The surface that the nanobody covers on the bacterial UPF0102 protein SAMN04515665_12145 takes in one face of a helix, the neighbouring strands and the loop that ends the chain. All structures and effects described here come from computational prediction and scoring of the interface, and none is confirmed by experiment.

Target sequence: MPPTTELGARGERIAVAYLTDAGLRVLDRNWRCREGELDLVARDGDALVFCEVKTRRGTGYGHPVEAVTPAKRRRIRVLAQRWLAAHDDHAPVVRFDVVGVLVRPERPAVVTHLRGAFS

Starting nanobody sequence: QVQLQESGGGLVQPGGSLRLSCAASGFTFSEDIMYWVRQAPEKGLEWVSTIWFDGNKKYYKDSVKGRFTVSRDNAKNTLYLQMNSLKPEDAAQYYCAKMEEFSTGSGLEGLSRGQGTQVTVSS

Here is the predicted structure of the unmutated complex.
């Protein structure tokens, strides 16, 4: 889902709040380069975390977070390399996370955070 | 299952060189970011180097920059660490590592590693 949709933008704001409350420091949002876009970049101790945000509307109690396809994994890894080159930054460990956000009518959103969803 | 087997450690004098190897299997080595970490007696696990899946990006702990070189051969599923100008503080058990999927550990604790190979530096 592109982060420019209203639902996607809301899900991303919820994901940022969730990650911040969990102790991660968000460094960047919706970072774009010629090859594509990264949803969130954050720091979790010694790990630099590249986080994909997936947002849905629903009435249930959880977001079934689909596995990231091999093609998407490769693209995210390339984008992460570009981000690191552009920010002249490095971290000992690199981690790729997925955050699922279920937006519910008249109820709090449900957040599912998969740490190290792929490597 | 992931298997990582380090080799090439040994005893050298200060200023000497060693080349470590890591044979990898049980995962798609050419698509993973790989790491070298080490542990000295009475010390925690310490990050040494990171190399990205295609070998184009390499990162080093400041104290080893210019002395250590990480490389990989994706056709042979092998990771390498060339260690030159070795110092007593480099003495440690060296481990080849990769990020474990769905790890609950943060940073280095999230890495899956082999049994390691011992590097000893003494005059």
């Amino acid at each position: 889902m592109p982060p420019t949709t209203e639902l996607g933008a809301r899900g991303e704001r919820i994901a940022v709040a969730y990650l911040t409350d969990a102790g991660l420091r968000v460094l960047d949002r919706n970072w774009r380069c010629r090859e594509g876009e990264l949803d969130l970049v954050a720091r979790d101790g010694d790990a630099l975390v590249f986080c994909e945000v997936k947002t849905r509307r629903g009435t249930g109690y959880g977001h079934p977070v689909e596995a990231v396809t091999p093609a998407k994994r490769r693209r995210i890894r390339v984008l992460a390399q570009r981000w690191l080159a552009a920010h002249d930054d490095h971290a000992p460990v690199v981690r790729f996370d997925v955050v699922g956000v279920l937006v519910r009518p008249e109820r709090p959103a449900v957040v599912t955070h998969l740490r190290g969803a792929f490597s | 299952q992931v298997q990582l087997q380090e080799s090439g450690g040994g005893l050298v004098q200060p200023g000497g060189s060693l080349r470590l190897s890591c044979a990898a299997s049980g995962f798609t080595f050419s698509e993973d970011i790989m790491y070298w970490v080490r542990q000295a007696p009475e010390k925690g696990l310490e990050w040494v180097s990171t190399i990205w899946f295609d070998g184009n990006k390499k990162y080093y702990k400041d104290s080893v920059k210019g002395r250590f070189t990480v490389s990989r051969d994706n056709a042979k599923n092998t990771l390498y660490l060339q260690m030159n100008s070795l110092k007593p503080e480099d003495a440690a058990q060296y481990y080849c590592a990769k990020m474990e999927e769905f790890s609950t550990g943060s940073g280095l604790e999230g890495l899956s590693r082999g049994q390691g190979t011992q590097v000893t530096v003494s005059s």

Residues are numbered sequentially along each chain, not by an antibody scheme. At the start, the binder's W52 and F53 in CDR2 lie against the target helix that carries R77, Q81 and L84. Binder residues I33, Y35, W47, T50 and M99 line the target from P92 to R95, while D32 and F102 meet its terminal stretch, L114 to S119. Every edit is made in the binder, and each variant is compared with the baseline, the best design up to that point.

The first variant, F53->H, changes a ring that rests on the target's R77 and Q81. The edit is predicted to be neutral, and F53 stays. Histidine only grazes the same residues, which suggests that close packing here contributes little in this background.

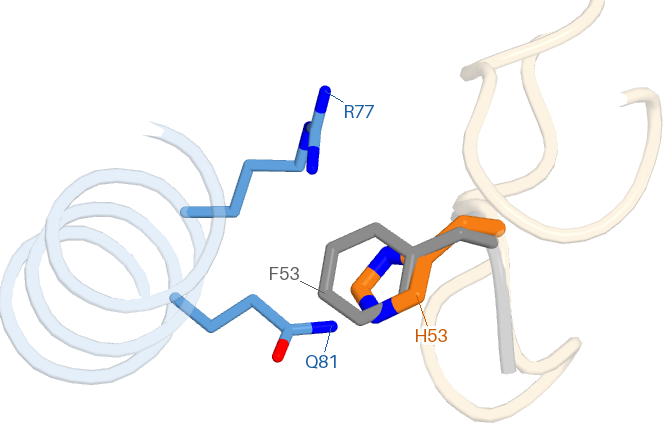
F53->H beside target R77 and Q81, with the old side chain in gray, the new one in orange and target residues in blue. Dashes in these pictures mark polar contacts in a single prediction; the discussion ignores those that don't recur across predictions.

W52->L replaces a tryptophan in contact with target A80, Q81, L84 and V94. This variant is superior by the score and becomes the baseline. Leucine retains only the contact with L84, but binder F53 now reaches target F96 and binder D32 rests against target S119. The smaller hydrophobic side chain may let its neighbours settle closer to the target.

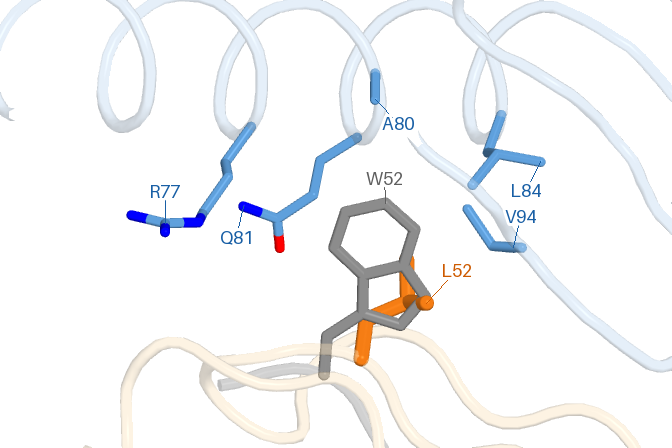
W52->L with target R77, A80, Q81, L84 and V94.

In I33->D/Y35->I/D54->W/Y59->H, two edits fall in CDR1, where I33 lies on target V94 and Y35 covers V93 while hydrogen bonding to the V94 backbone. In CDR2, D54 brushes target Q81 and Y59 leans on H90. The combination is predicted to be strongly deleterious and is discarded. No reliable binding arrangement emerges. A charge placed against valine and the loss of the tyrosine hydroxyl are both plausible causes.

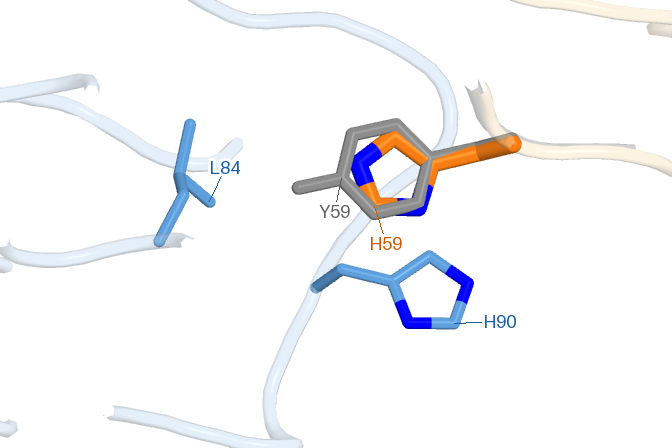
Y59->H near target L84 and H90, with the variant laid onto the baseline's pose.

E31->D/M99->P/E101->P/F102->Y shortens the glutamate that forms a salt bridge with target R77. It also alters CDR3, where M99 contacts target V93 and R95, E101 contacts F118, and F102 lies on L114 and A117 with a backbone hydrogen bond to G116. By the score the variant is inferior, so the baseline stands. D31 keeps the salt bridge but not the backbone hydrogen bond that E31 makes with R77. P99 shifts to target S119, which binder D32 no longer packs against, and P101 gives up F118. Y102 preserves the old contacts and adds a backbone bond to target R115. The losses may outweigh that gain, though no single edit can be blamed.

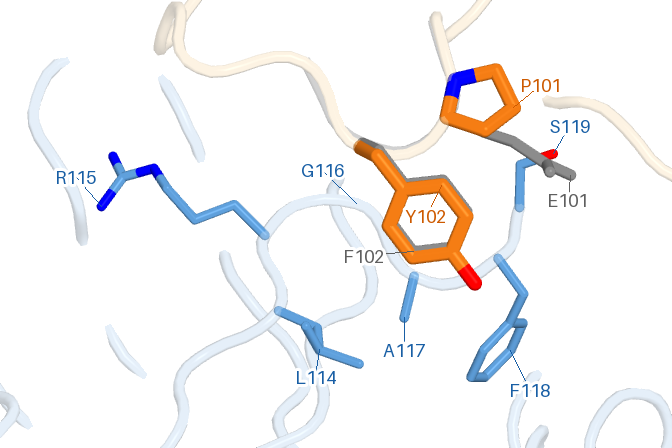
F102->Y and E101->P beside target residues L114 to S119.

K57->L changes a CDR2 lysine that only skims target A85. The edit is predicted to be beneficial and is carried forward. Both L57 and binder L52 now press against target Q81. Although glutamine has a polar tip, its methylene groups offer a nonpolar surface, which leucine probably fits better than a flexible, charged lysine does.

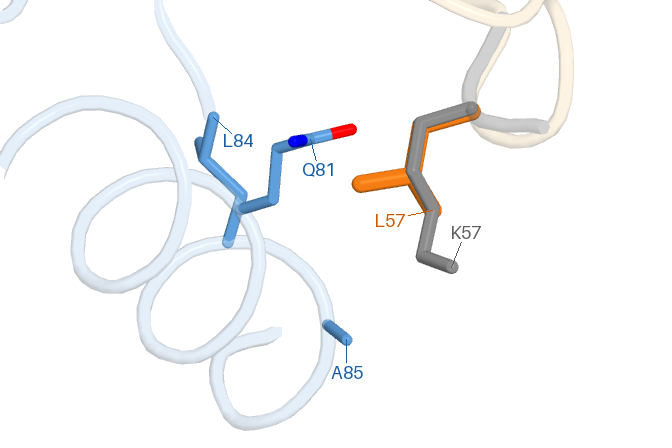
K57->L with target Q81, L84 and A85.

I33->L/F53->N/D54->H/G107->I alters the isoleucine on target V94 and the phenylalanine on R77, Q81 and F96. D54 lightly touches target Q81, and G107 sits at the fringe of D44, D46, A47 and V93. The result is far inferior by the score and is not kept. The complex cannot be placed with confidence, so weakened hydrophobic packing on the strand and helix is only a possible explanation.

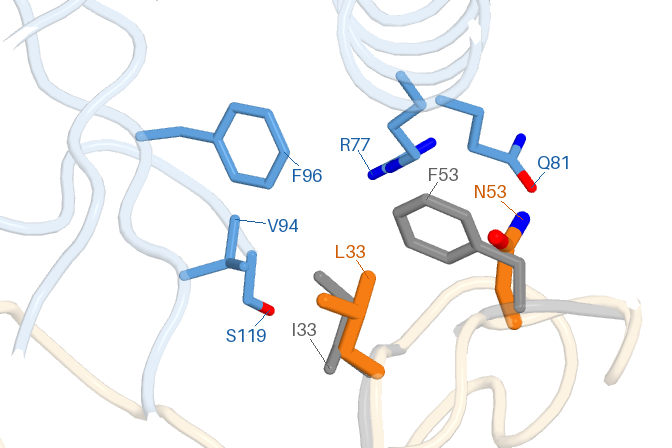
F53->N and I33->L, laid onto the baseline's pose, with target R77, Q81, V94, F96 and S119.

The next variant is I33->L/L52->F/K98->S/L108->Q. In the baseline, I33 meets target V94 and L52 meets Q81 and L84, while K98 and L108 make glancing contact with S119 and V93, respectively. These edits are predicted to be highly deleterious together and are dropped. Again there is no dependable pose. I33->L is shared with the preceding variant, so the branching of isoleucine may matter, but this edit is never tested alone.

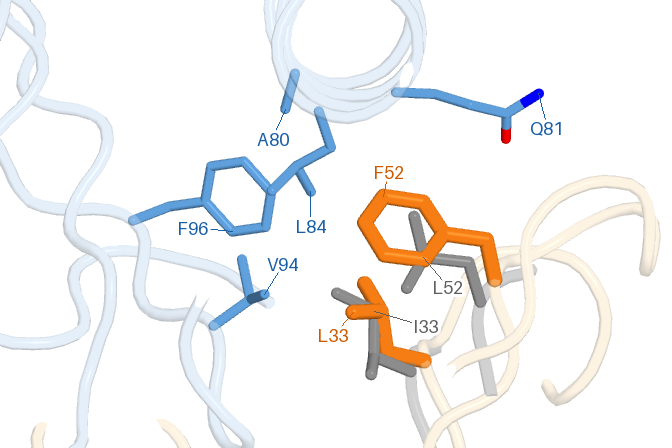
L52->F and I33->L with target A80, Q81, L84, V94 and F96.

L52->W/D54->G/L57->I/F102->N changes three residues around target Q81, along with the phenylalanine that lies on A117 and bonds to the G116 backbone. The variant proves far inferior by the score, leaving the baseline unchanged. W52 recovers its original contacts while binder F53 loses target F96, consistent with the idea that tryptophan holds its neighbour away. I57 still meets Q81, and G54 has no stable contact. N102 keeps the backbone bond without covering A117, so the missing ring may add to the cost.

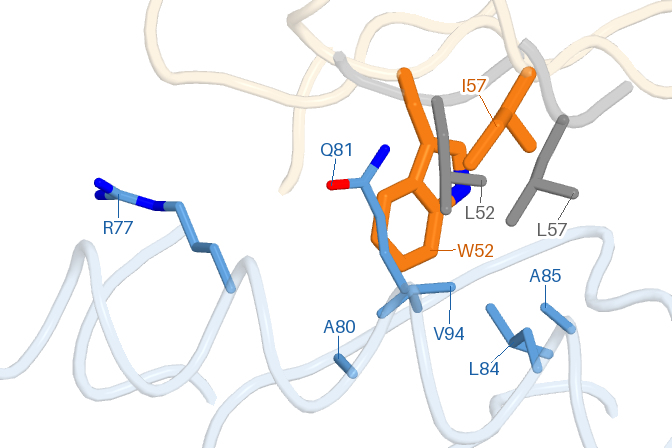
L52->W and L57->I with target R77, A80, Q81, L84, A85 and V94.

L57->D puts a carboxylate in place of the leucine resting on target Q81. It is predicted to be deleterious, and leucine is retained. Aspartate does form a hydrogen bond to Q81, but such a bond competes with water and probably fails to repay the lost packing.

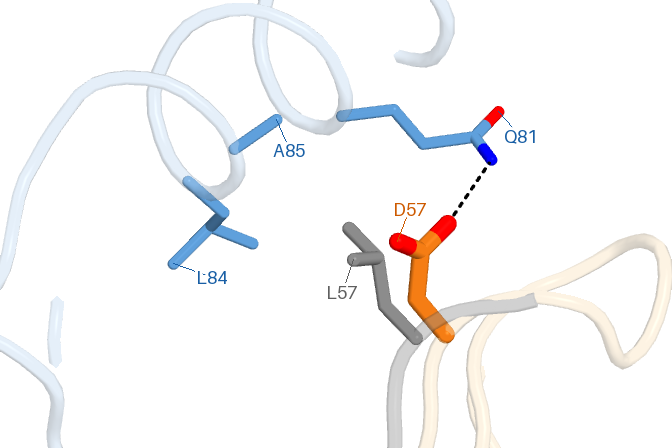
L57->D with target Q81, L84 and A85.

Y35->L/L52->Y/E101->D/G107->S spans the site, where Y35 engages target V93 and V94, L52 contacts Q81 and L84, E101 contacts F118, and G107 borders the patch around D46. The score places it far below the baseline, and it is set aside. No well-defined complex is predicted. Leucine cannot reproduce the hydrogen bond of the Y35 side chain, although the other edits may also contribute.

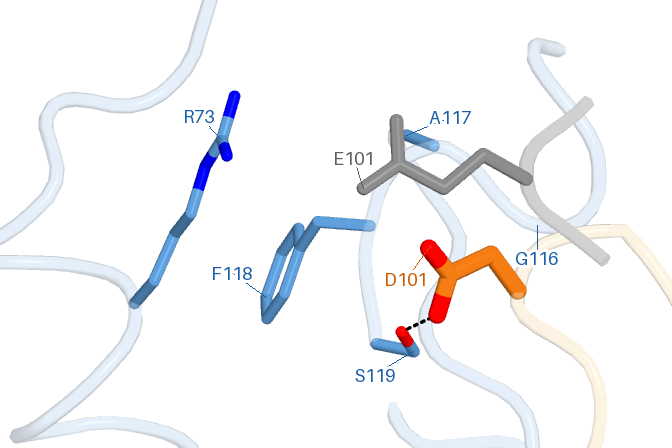
E101->D with target R73 and residues G116 to S119.

With L57->N, the leucine against target Q81 becomes an uncharged amide of similar size. This variant is inferior by the score and is not adopted. N57 merely brushes target Q81 and A85, while binder M99 loses its packing on R95 and binder L111 its packing on V93. Taken with aspartate, this suggests that polarity is unfavourable here even without a charge.

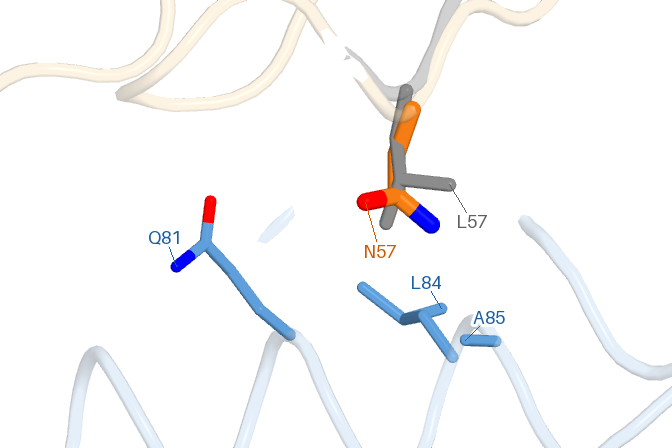
L57->N with target Q81, L84 and A85.

Y35->L, now made alone, replaces the tyrosine that covers target V93 and hydrogen bonds to the V94 backbone. The edit is predicted to be strongly deleterious, so Y35 remains. This one change leaves the nanobody without a reliable placement. Tyrosine probably serves as an anchor, with its ring on a hydrophobic side chain and its hydroxyl fixed to the strand. Its loss could be enough to explain both earlier variants that remove it.

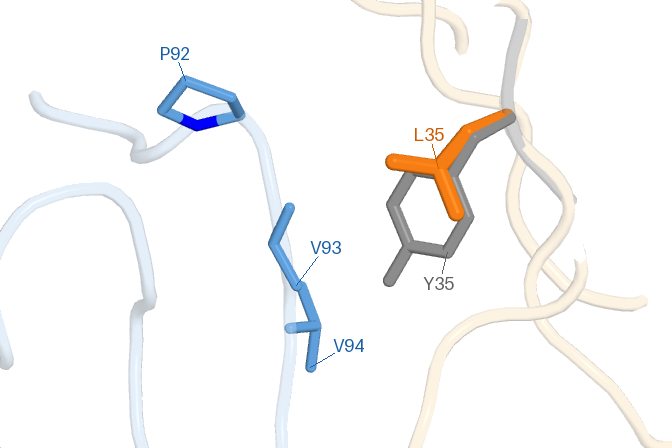
Y35->L, laid onto the baseline's pose, with target P92, V93 and V94.

E31->R/L52->H/Y59->R/G107->H involves the salt bridge to target R77, the packing on Q81 and L84, the contact with H90 and the glycine near D46. The set is far inferior by the score and is discarded. It yields no trustworthy pose. Arginine at position 31 would be expected to repel target R77, and histidine may not fit where glycine sits, but these effects cannot be separated.

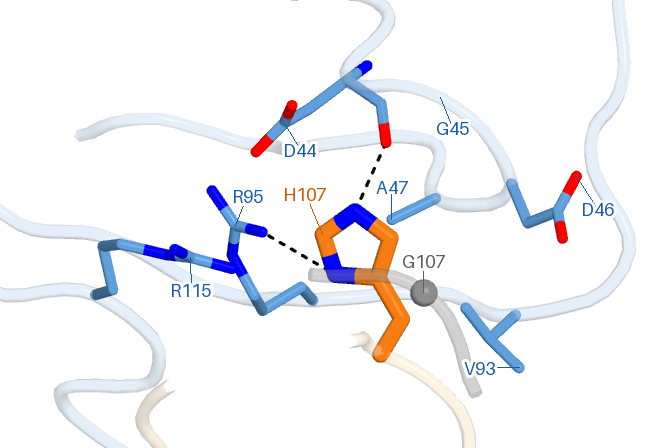
G107->H with target D44, G45, D46, A47, V93, R95 and R115.

D32->T/M99->P/F102->Y/S103->P changes the aspartate hydrogen bonded to target S119, the methionine on V93 and R95, the phenylalanine at G116 and A117, and a serine just touching R115. The combination is predicted to be beneficial, and all four edits enter the baseline. P99 rests on target S119, and Y102 covers L114 as well as A117 while keeping the G116 backbone bond. T32 and P103 make only light contacts. Binder W47 loses its hydrogen bond to the target's P92 backbone, and binder E101 its packing on F118. The prolines may stiffen CDR3 in a suitable shape. However, M99->P and F102->Y also occur in an inferior variant, so the gain can be credited only to the set.

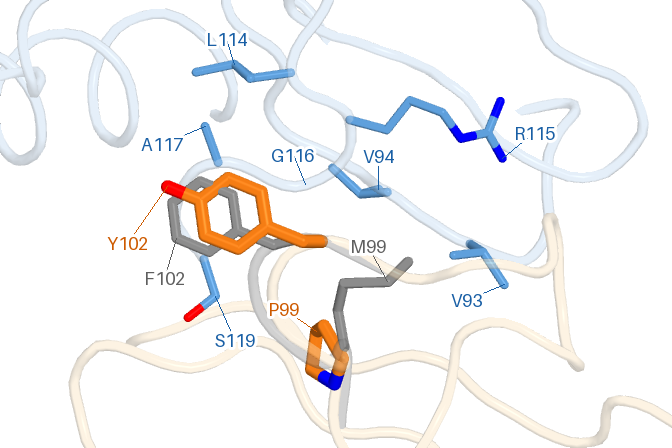
F102->Y and M99->P with target V93, V94, L114, R115, G116, A117 and S119.

L57->K restores the starting residue where leucine contacts target Q81. In this background the variant is far inferior by the score, and L57 is kept. Lysine only grazes target L84 and A85, which supports the inference that nonpolar packing on Q81 is what this position supplies.

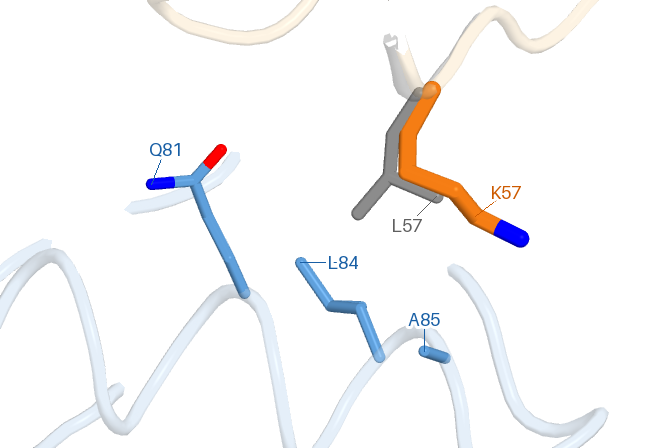
L57->K with target Q81, L84 and A85.

G105->S adds a small side chain to a CDR3 glycine in marginal contact with target R115. Its predicted effect is neutral, and glycine stays. Serine makes no persistent contact with the target, so it presumably has little to gain or disturb.

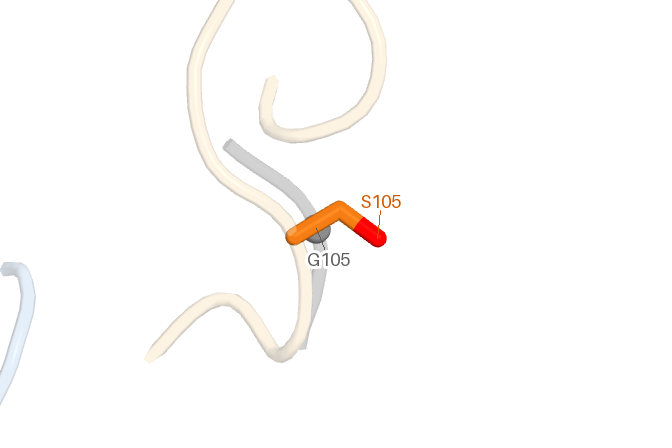
G105->S, with no target residue close enough to be drawn.

The best design carries D32->T/W52->L/K57->L/M99->P/F102->Y/S103->P. It is far superior to the start by the score, and its interface is predicted with confidence.

Final nanobody sequence: QVQLQESGGGLVQPGGSLRLSCAASGFTFSETIMYWVRQAPEKGLEWVSTILFDGNLKYYKDSVKGRFTVSRDNAKNTLYLQMNSLKPEDAAQYYCAKPEEYPTGSGLEGLSRGQGTQVTVSS

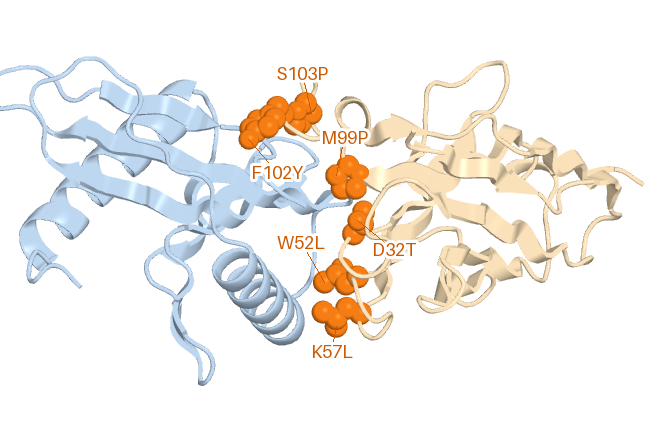
The final complex, with the target in pale blue, the binder in pale orange and the side chains that differ from the start as orange spheres.

Against this target, the predictions favor a binder with tyrosine at position 35, covering target V93 and bonding to the V94 backbone. Around it, binder I33 and L111 lie on the same valines, and W47 and T50 meet target P92. On the helix, leucines are favored at binder positions 52 and 57, where they cover target Q81 and L84. They are accompanied by E31, paired with target R77, and by a ring at position 53, where histidine is tolerated in the starting background. At the target's terminal stretch, the favored arrangement combines binder T32, P99, Y102 and P103, with the aromatic ring on target L114 and A117 and a backbone bond to G116.

The clearest things to avoid are losing the tyrosine at position 35, returning to tryptophan at 52, and placing a charged or polar side chain at 57. Edits at binder positions 31, 33, 54, 59, 101 and 107 appear only within inferior combinations, so the predictions suggest caution there without establishing the cost of any one of them.